# Reading a nanobody interface with RsfS, step by step

The target, ribosomal silencing factor RsfS from an unclassified Candidatus Margulisiibacteriota: MLKTEELIEIITNEAEALKANEIEVYDVSKQSNIVDYFIICSGTSNVHVESIANRISDKLREVHEKVSLDGTKSSKWIVIDVGPVMVHVMGVEERSKYNLEQIWKNSSIIYH

The starting nanobody: EVQLVESGGGLVQAGGSLRLSCVASGILFGVGYMAWYRQPPGNERDWVATILYGVTDYADSVKGRFTVSRDNAKNTLYLQMNSLEPEDTATYYCWDLGNEIWGQGTLVTVSS

The predicted pose of the binder on its target:
């Protein structure tokens, strides 16, 4: 199993490779008993969101990490569960619509 | 099919407390975003509180008085409401973003 810092680096690198928008990493370990980090990024279309999520999950499986995916019915928000790290790949409109910045503002932002 | 059923509403005097429950039937797959909303009589539905994998956020009007929590083993979302005020009178709704479903609501009436 990779260290959490290595997981974050792989995930952010793959998201950047597919030109995901506004890639942010939040340390939520003080607010959550379930996960330590949220990684949030956006795609400009459902196809782009799916491409980003699939690229990340495929890369993680190549390095032998156990990965689970789930999402909304519309596939405009996909979640990738990688143990201590949870990745949220969202449509730009969905990210804005649900005002998730208020959830994130109570956690430490880690710049990459 | 997933359904959400709220309970715990009722009549309470100002300064009192109530605990609302939202029980989910079926499997709650999805992004894990659940929230409480309320609709005061004759008004629009307003956001109250959100929980996402243990991370919580609250509307300014309820901060410090309301607590959202989730028991995954019981498929239940809770809202603990303390120091209730007449302005808290509303029908309270549970929302699950992953399935894009609302509960039927539970009425809370706070008398002065």
């Amino acid at each position: 199993m990779l260290k959490t810092e290595e997981l974050i680096e792989i995930i952010t690198n793959e998201a950047e490779a597919l030109k995901a928008n506004e890639i942010e990493v939040y340390d939520v370990s003080k607010q959550s008993n379930i996960v330590d980090y949220f990684i949030i990024c956006s795609g400009t279309s459902n196809v782009h969101v799916e491409s980003i999520a699939n690229r990340i999950s495929d890369k993680l499986r190549e390095v032998h990490e156990k990965v689970s995916l789930d999402g909304t019915k519309s596939s405009k928000w996909i979640v990738i569960d990688v143990g201590p790290v949870m990745v949220h790949v969202m449509g730009v409109e969905e990210r804005s619509k649900y005002n998730l910045e208020q959830i994130w503002k109570n956690s430490s932002i880690i710049y990459h | 099919e997933v359904q959400l059923v709220e309970s715990g509403g009722g009549l309470v005097q100002a300064g009192g407390s109530l605990r609302l429950s939202c029980v989910a039937s079926g499997i709650l797959f999805g992004v894990g975003y659940m929230a409480w909303y309320r609709q005061p009589p004759g008004n629009e539905r307003d956001w109250v509180a959100t929980i996402l994998y243990g991370v919580t956020d609250y509307a300014d009007s309820v901060k410090g008085r309301f607590t959202v929590s989730r028991d995954n083993a019981k498929n239940t979302l809770y809202l603990q409401m303390n120091s209730l005020e007449p302005e808290d009178t509303a029908t309270y709704y549970c929302w699950d973003l992953g399935n894009e479903i609302w509960g039927q609501g539970t009425l809370v009436t706070v008398s002065s």

The site spans target strands bearing Phe38, Asp70, Trp77, Val79, Met86 and His88, a helical stretch including Tyr98, Leu100, Ile103 and Trp104, and nearby loops. Both chains are numbered sequentially, without an antibody numbering scheme.

All structures here are modeled, and every effect on binding is a prediction rather than a measurement. Each step makes substitutions in the nanobody and compares the result with the incumbent, the best design so far.

## 1. Position 53

Asparagine in place of Tyr53, in CDR2, leaves the ranking essentially unchanged. The tyrosine lies against the target's Phe38, Met86 and His88, and its backbone hydrogen-bonds to target Ser32. Asparagine keeps the Ser32 bond and the Phe38 and Met86 contacts, and trades packing on His88 for a hydrogen bond. That trade may explain why the ring is dispensable. The starting design stays.

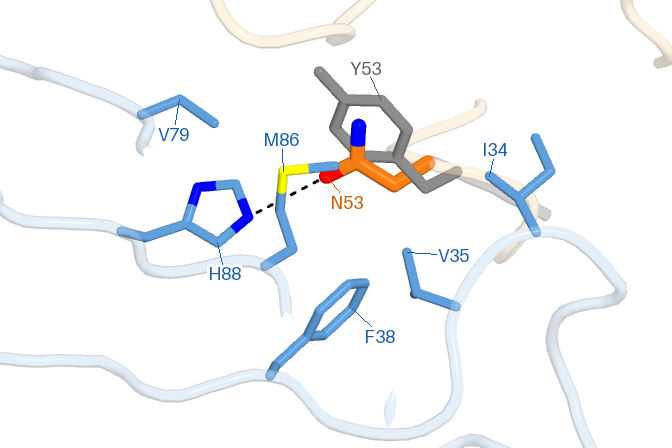
Asparagine (orange) in place of Tyr53 (gray), with target residues including Phe38, Met86 and His88 in blue. Only one of the repeated predictions is pictured each time, with dashes for its possible hydrogen bonds; the text follows the consensus of the predictions, so the two can differ.

## 2. Positions 33 and 53

Tryptophan in place of Tyr33, with threonine in place of Tyr53, ranks worse. The variant has no reliable pose, so only the old contacts can guide us. CDR1's Tyr33 rests on the target's Trp77, Leu100 and Ile103, where a larger ring might not fit, but either substitution could be responsible.

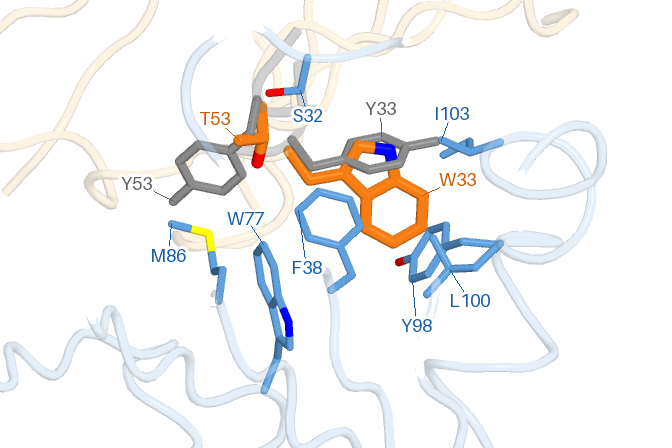
Tryptophan at 33 and threonine at 53, with target Phe38, Trp77, Met86 and Leu100.

## 3. Positions 53 and 100

Histidine in place of Tyr53 and arginine in place of Glu100 give a poorer predicted binder. CDR3's Glu100 only grazes target Thr72 and Ser74 in the incumbent. Without a dependable model of the new complex, the charge reversal cannot be separated from the ring change.

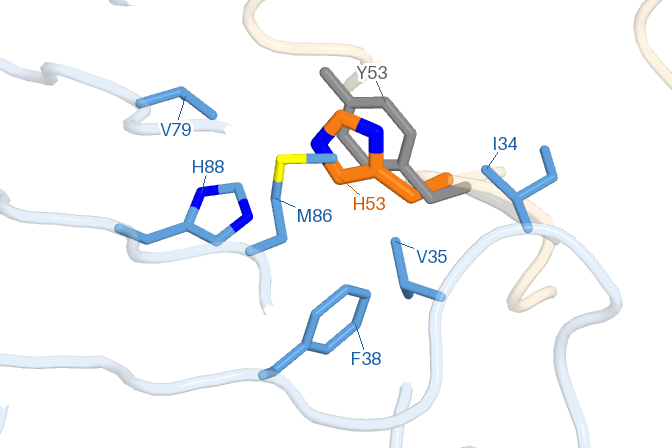
Histidine in place of Tyr53, with target Phe38, Met86 and His88.

## 4. Positions 33 and 97

Arginine in place of Tyr33, together with glycine in place of Leu97, is computed to be unfavorable. Both original side chains touch target Trp77, and CDR3's Leu97 also meets target Tyr98. The variant's placement is uncertain. Plausibly, adding a charge while removing a side chain leaves this aromatic patch poorly covered.

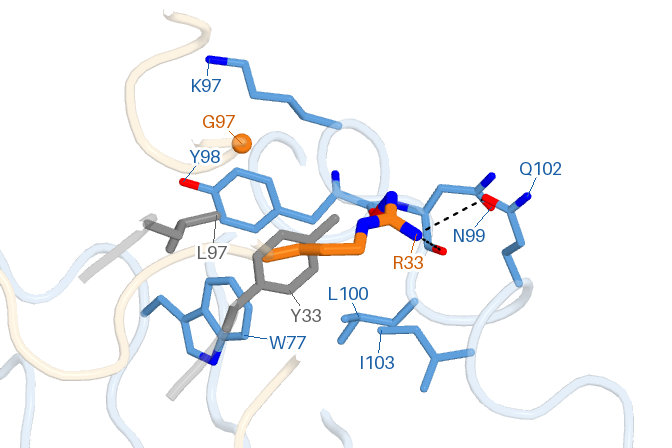
Arginine at 33 and glycine at 97, with target Trp77, Tyr98, Leu100 and Ile103.

## 5. Positions 97 and 99

With aspartate in place of Leu97 and threonine in place of Asn99, the design ranks worse. No convincing pose emerges. The nanobody's Asn99 merely brushes target Lys73, so a carboxylate against target Trp77 and Tyr98 is the likelier problem, though this pair cannot prove it.

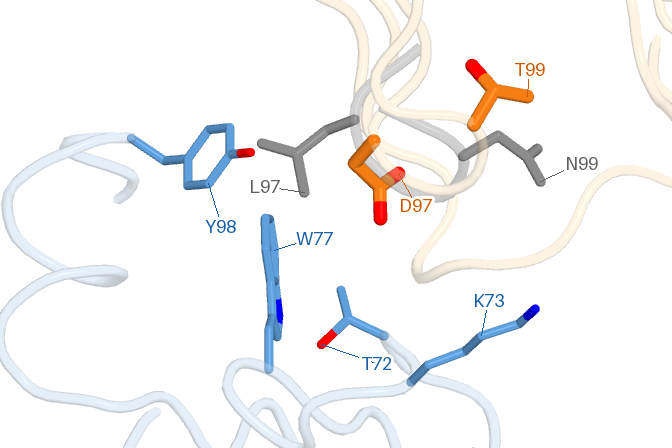
Aspartate at 97 and threonine at 99, with target Thr72, Lys73, Trp77 and Tyr98.

## 6. Positions 55 and 99

Aspartate in place of Val55 and proline in place of Asn99 make a poorer predicted binder. The valine, in CDR2, nestles among the target's Val28, Gln31, Phe38 and Ile103. Burying a charge there could be costly, and proline could distort CDR3. The pose is too uncertain to decide.

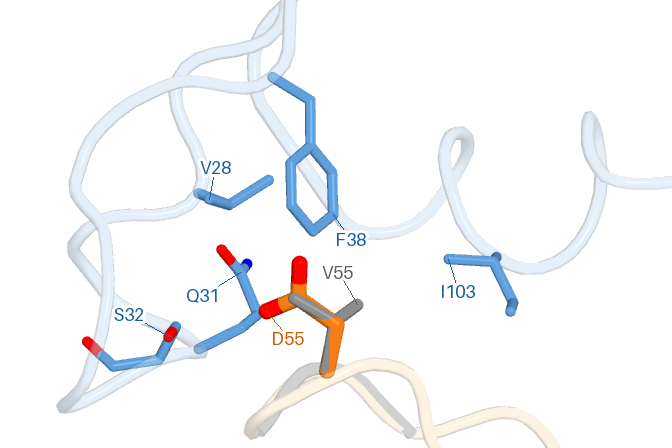
Aspartate in place of Val55, laid onto the earlier design's pose, with target Val28, Gln31, Phe38 and Ile103.

## 7. Position 97

Lysine in place of Leu97 is computed to be unfavorable. Again there is no trustworthy pose, but this time one substitution is responsible. The surface formed by target Trp77 and Tyr98 appears ill suited to a long, charged side chain. The starting design remains the incumbent.

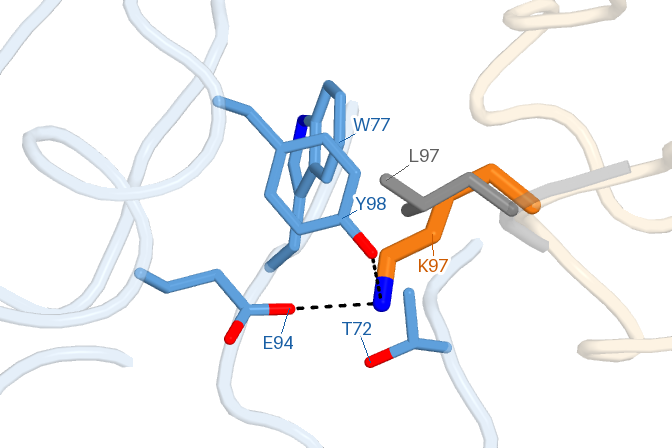
Lysine in place of Leu97, with target Thr72, Trp77, Glu94 and Tyr98.

## 8. Position 29

Serine in place of Phe29 ranks better and is carried forward. Both side chains make only glancing contact with target Asp70, so the contacts do not explain the gain. A small polar residue may suit this edge of CDR1 better than a hydrophobic ring with little to cover.

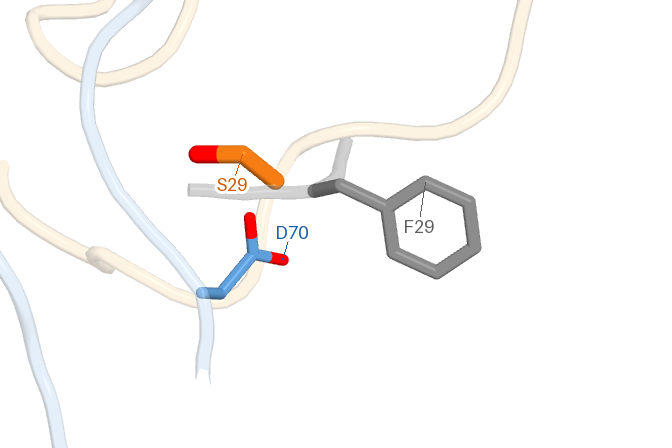
Serine in place of Phe29, with target Asp70.

## 9. Positions 55 and 97

Tryptophan in place of Val55, plus asparagine in place of Leu97, ranks far worse. The variant cannot be placed with confidence. An indole may crowd the valine's niche by target Phe38 and Ile103, while an amide may poorly replace leucine against target Thr72, Trp77 and Tyr98. Neither effect is isolated.

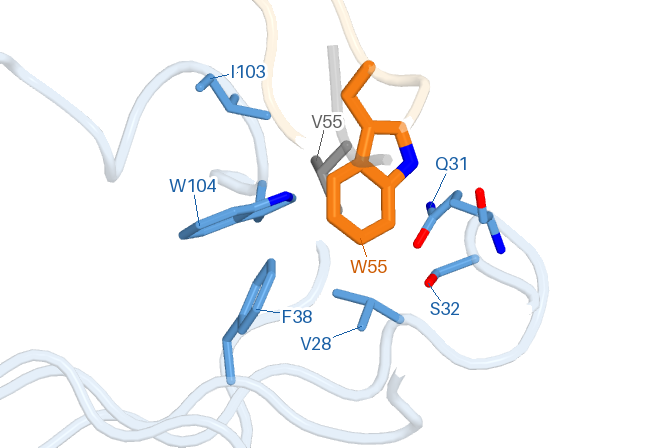
Tryptophan in place of Val55, with target Val28, Gln31, Phe38 and Ile103.

## 10. Position 31

Tryptophan in place of Val31 yields a poorer predicted binder. The valine sits on the target's Gly71, Trp77 and Val79. Tryptophan keeps the latter two but meets Asp70 instead of Gly71. Elsewhere, nanobody Leu52 leaves target Phe38, and nanobody Asp57 gains a salt bridge to target Lys105. These distant shifts suggest that the bulky ring reseats the binder.

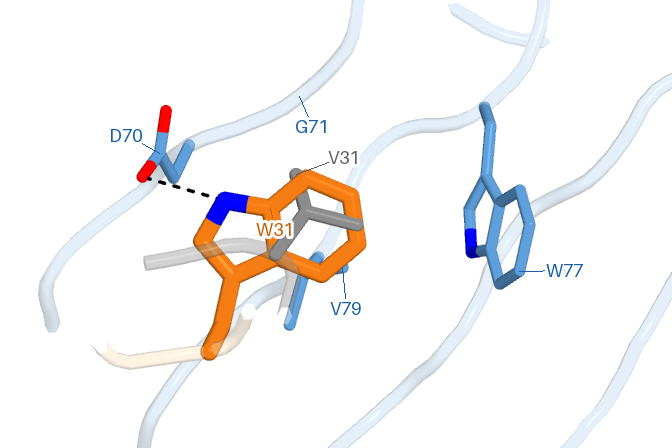
Tryptophan in place of Val31, the old binder laid onto the new pose, with target Asp70, Gly71, Trp77 and Val79.

## 11. Position 97

Alanine in place of Leu97 is computed to be favorable, and joins Ser29 in the incumbent. The methyl group still reaches target Trp77 and Tyr98, though no longer Thr72. Meanwhile, the nanobody's Leu52 and Val55 leave target Phe38 and meet Trp104. A smaller side chain may let the binder settle differently while keeping this spot nonpolar, which the lysine, aspartate and asparagine do not; glycine offers no side chain at all.

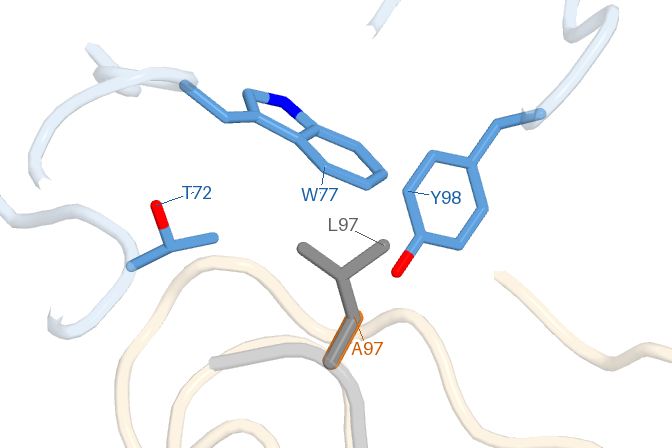
Alanine in place of Leu97, with target Thr72, Trp77 and Tyr98.

## 12. Position 29

Phenylalanine in place of Ser29 ranks worse. Serine skims target Asp70 and Gly71, and the restored ring skims only Asp70. The contacts again say little, but the preference for serine holds with either leucine or alanine at nanobody position 97. Ser29 stays.

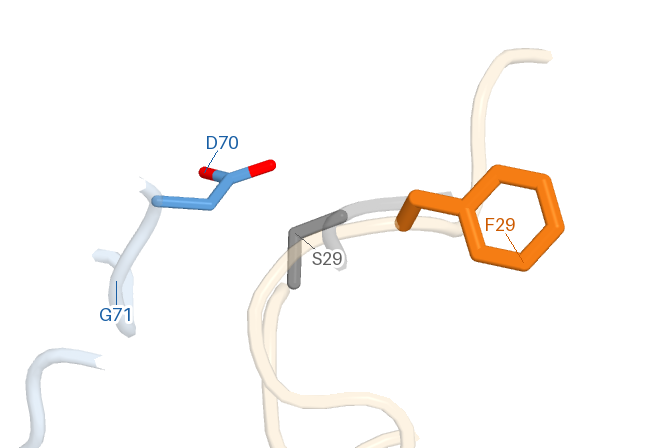
Phenylalanine in place of Ser29, with target Asp70 and Gly71.

## 13. Positions 33 and 53

Asparagine in place of Tyr33 and phenylalanine in place of Tyr53 produce a much poorer predicted binder. No pose is well supported. In the incumbent, Tyr33 covers the target's Trp77, Tyr98 and Leu100, a broad surface that a short amide would struggle to fill. This pair alone cannot assign the loss.

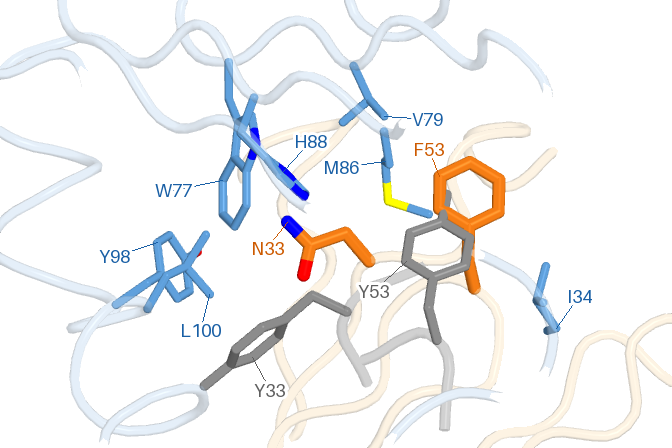
Asparagine at 33 and phenylalanine at 53, with target Trp77, Met86, His88, Tyr98 and Leu100.

## 14. Position 53

Phenylalanine in place of Tyr53, by itself, is computed to be roughly neutral. It retains the backbone bond to target Ser32 and the packing on Phe38 and Met86, exchanging His88 for Ile34. The hydroxyl seems dispensable, which points to asparagine at 33 as the main cause of the previous loss. The incumbent keeps Tyr53.

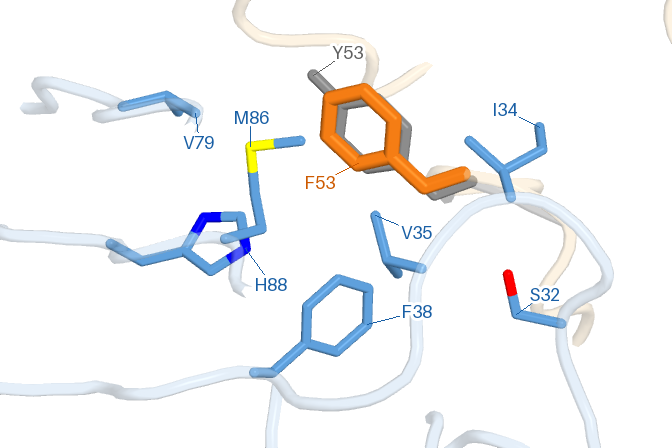
Phenylalanine in place of Tyr53, with target Ser32, Ile34, Phe38, Met86 and His88.

## 15. Positions 33 and 52

Phenylalanine in place of Tyr33, combined with valine in place of Leu52, ranks worse. The new ring preserves contact with target Trp77, Tyr98 and Leu100. Valine, however, loses leucine's packing on target Trp104 and hardly reaches Phe38 or Ile103. Shortening CDR2's side chain looks the likelier cause, although the missing hydroxyl may contribute.

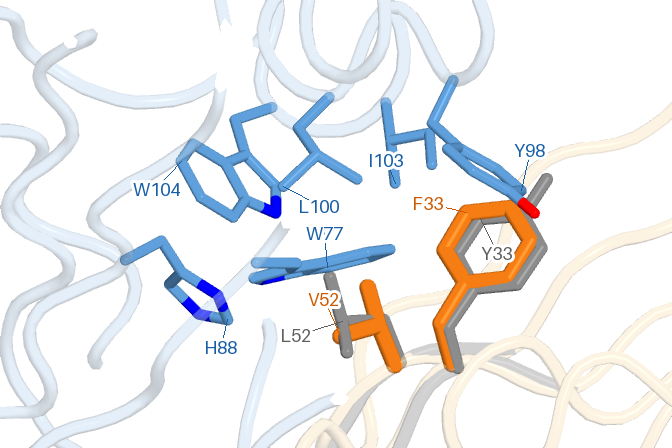
Phenylalanine at 33 and valine at 52, with target Trp77, Tyr98, Leu100, Ile103 and Trp104.

## 16. Positions 30 and 31

Serine in place of Gly30 and isoleucine in place of Val31 give a better predicted binder, and both are kept. Position 30 maintains its backbone hydrogen bond to target Asp70, and position 31 still rests on target Gly71, Trp77 and Val79. Nanobody Glu100 loses a hydrogen bond to target Ser74. Isoleucine may fill the space more snugly without tryptophan's bulk, or serine may steady the loop; the contacts do not settle it.

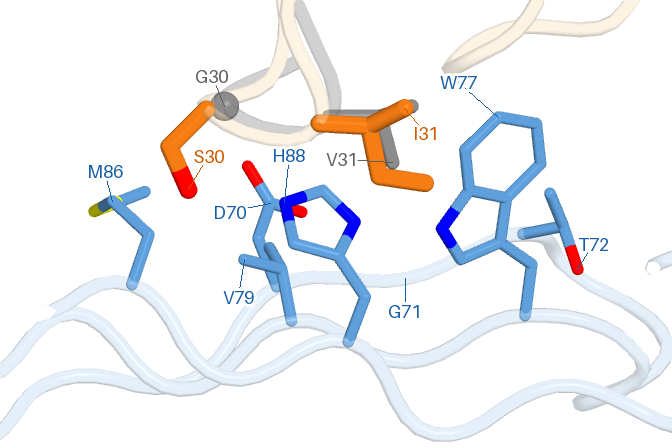
Serine at 30 and isoleucine at 31, with target Asp70, Gly71, Trp77 and Val79.

## 17. Positions 33 and 98

Arginine in place of Tyr33, with serine in place of Gly98, is computed to be strongly unfavorable. The variant lacks a credible pose. As in step 4, arginine replaces a ring on a largely hydrophobic patch, here target Trp77, Tyr98, Leu100 and Ile103. The nanobody's Gly98 scarcely meets target Gly71 and Thr72, but its flexibility could also matter.

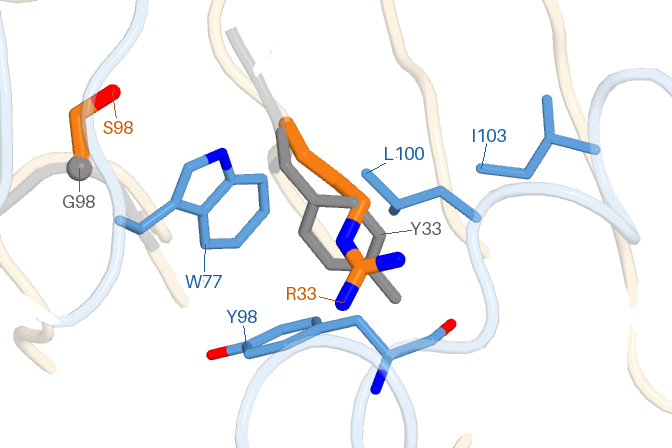
Arginine at 33 and serine at 98, laid onto the earlier design's pose, with target Trp77, Tyr98, Leu100 and Ile103.

## 18. Positions 30 and 57

Aspartate in place of Ser30 and glutamate in place of Asp57 rank worse. Position 57 keeps its salt bridge to target Lys105 and adds contact with Ile103. Position 30 keeps its backbone bond but now presses a carboxylate against target Asp70, while nanobody Tyr53 loses its hold on target His88. Charge repulsion is a plausible cause, though it is not tested alone.

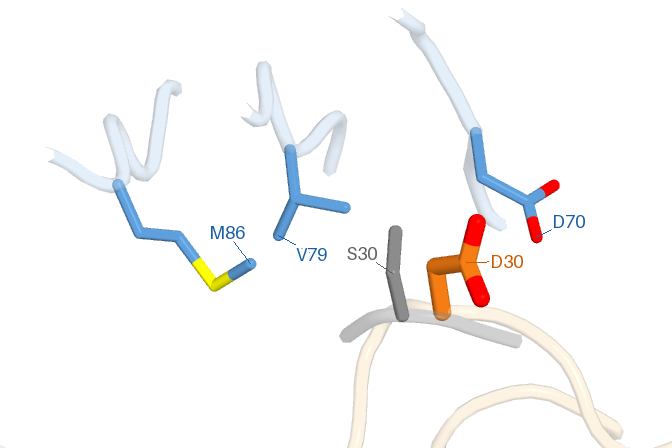
Aspartate in place of Ser30, with target Asp70, Val79 and Met86.

## 19. Positions 34 and 58

Glutamine in place of Met34 and alanine in place of Tyr58 rank better, and both are carried forward. Neither position touches the target consistently, before or after. Nanobody Tyr53 gains contact with target Ile34, hinting at an indirect effect on loop placement, but the gain is otherwise unexplained and cannot be credited to either substitution.

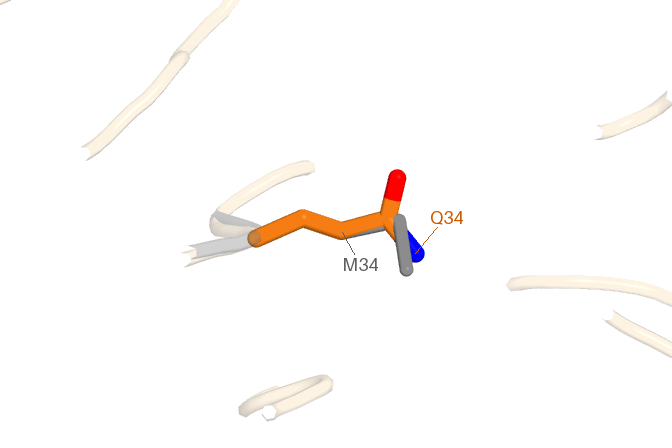
Glutamine in place of Met34, with no target residue close enough to be drawn.

## What the predictions favor

The best design comes from step 19: EVQLVESGGGLVQAGGSLRLSCVASGILSSIGYQAWYRQPPGNERDWVATILYGVTDAADSVKGRFTVSRDNAKNTLYLQMNSLEPEDTATYYCWDAGNEIWGQGTLVTVSS

It carries Ser29, Ser30, Ile31, Gln34, Ala58 and Ala97. It is a far better predicted binder than the starting nanobody, and its interface is modeled with confidence.

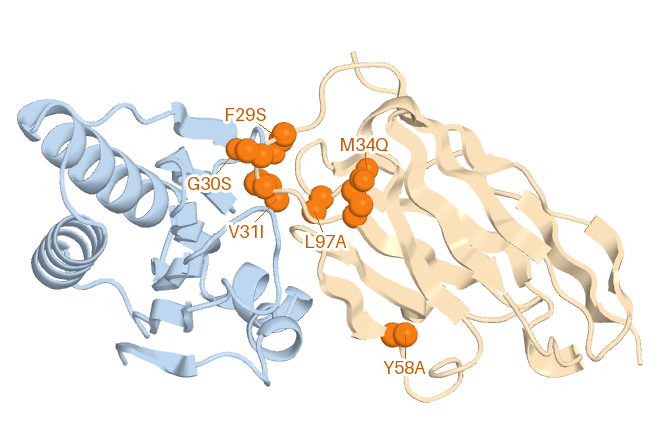
The final complex, with the target pale blue, the binder pale orange and side chains that differ from the start as orange spheres.

Around target Trp77, the predictions favor nonpolar side chains of well-matched size. Nanobody position 31 takes a branched aliphatic residue against target Gly71 and Val79, position 33 a tyrosine over target Tyr98 and Leu100, and position 97 a small alanine beside target Tyr98.

In CDR2, they favor keeping Leu52 and Val55 against the target's Ile103 and Trp104. Position 53 tolerates tyrosine, phenylalanine or asparagine, each covering target Phe38 and Met86 and hydrogen-bonding through its backbone to target Ser32. Near target Asp70, small neutral residues are preferred at nanobody positions 29 and 30, with the backbone bond from 30 intact.

Avoid tryptophan at 31, lysine at 97 and phenylalanine at 29, each computed to be unfavorable on its own. Paired substitutions add more tentative warnings: avoid a charge at 30, 33 or 55, tryptophan at 33 or 55, a short polar residue at 33 or 97, and a shorter side chain at 52.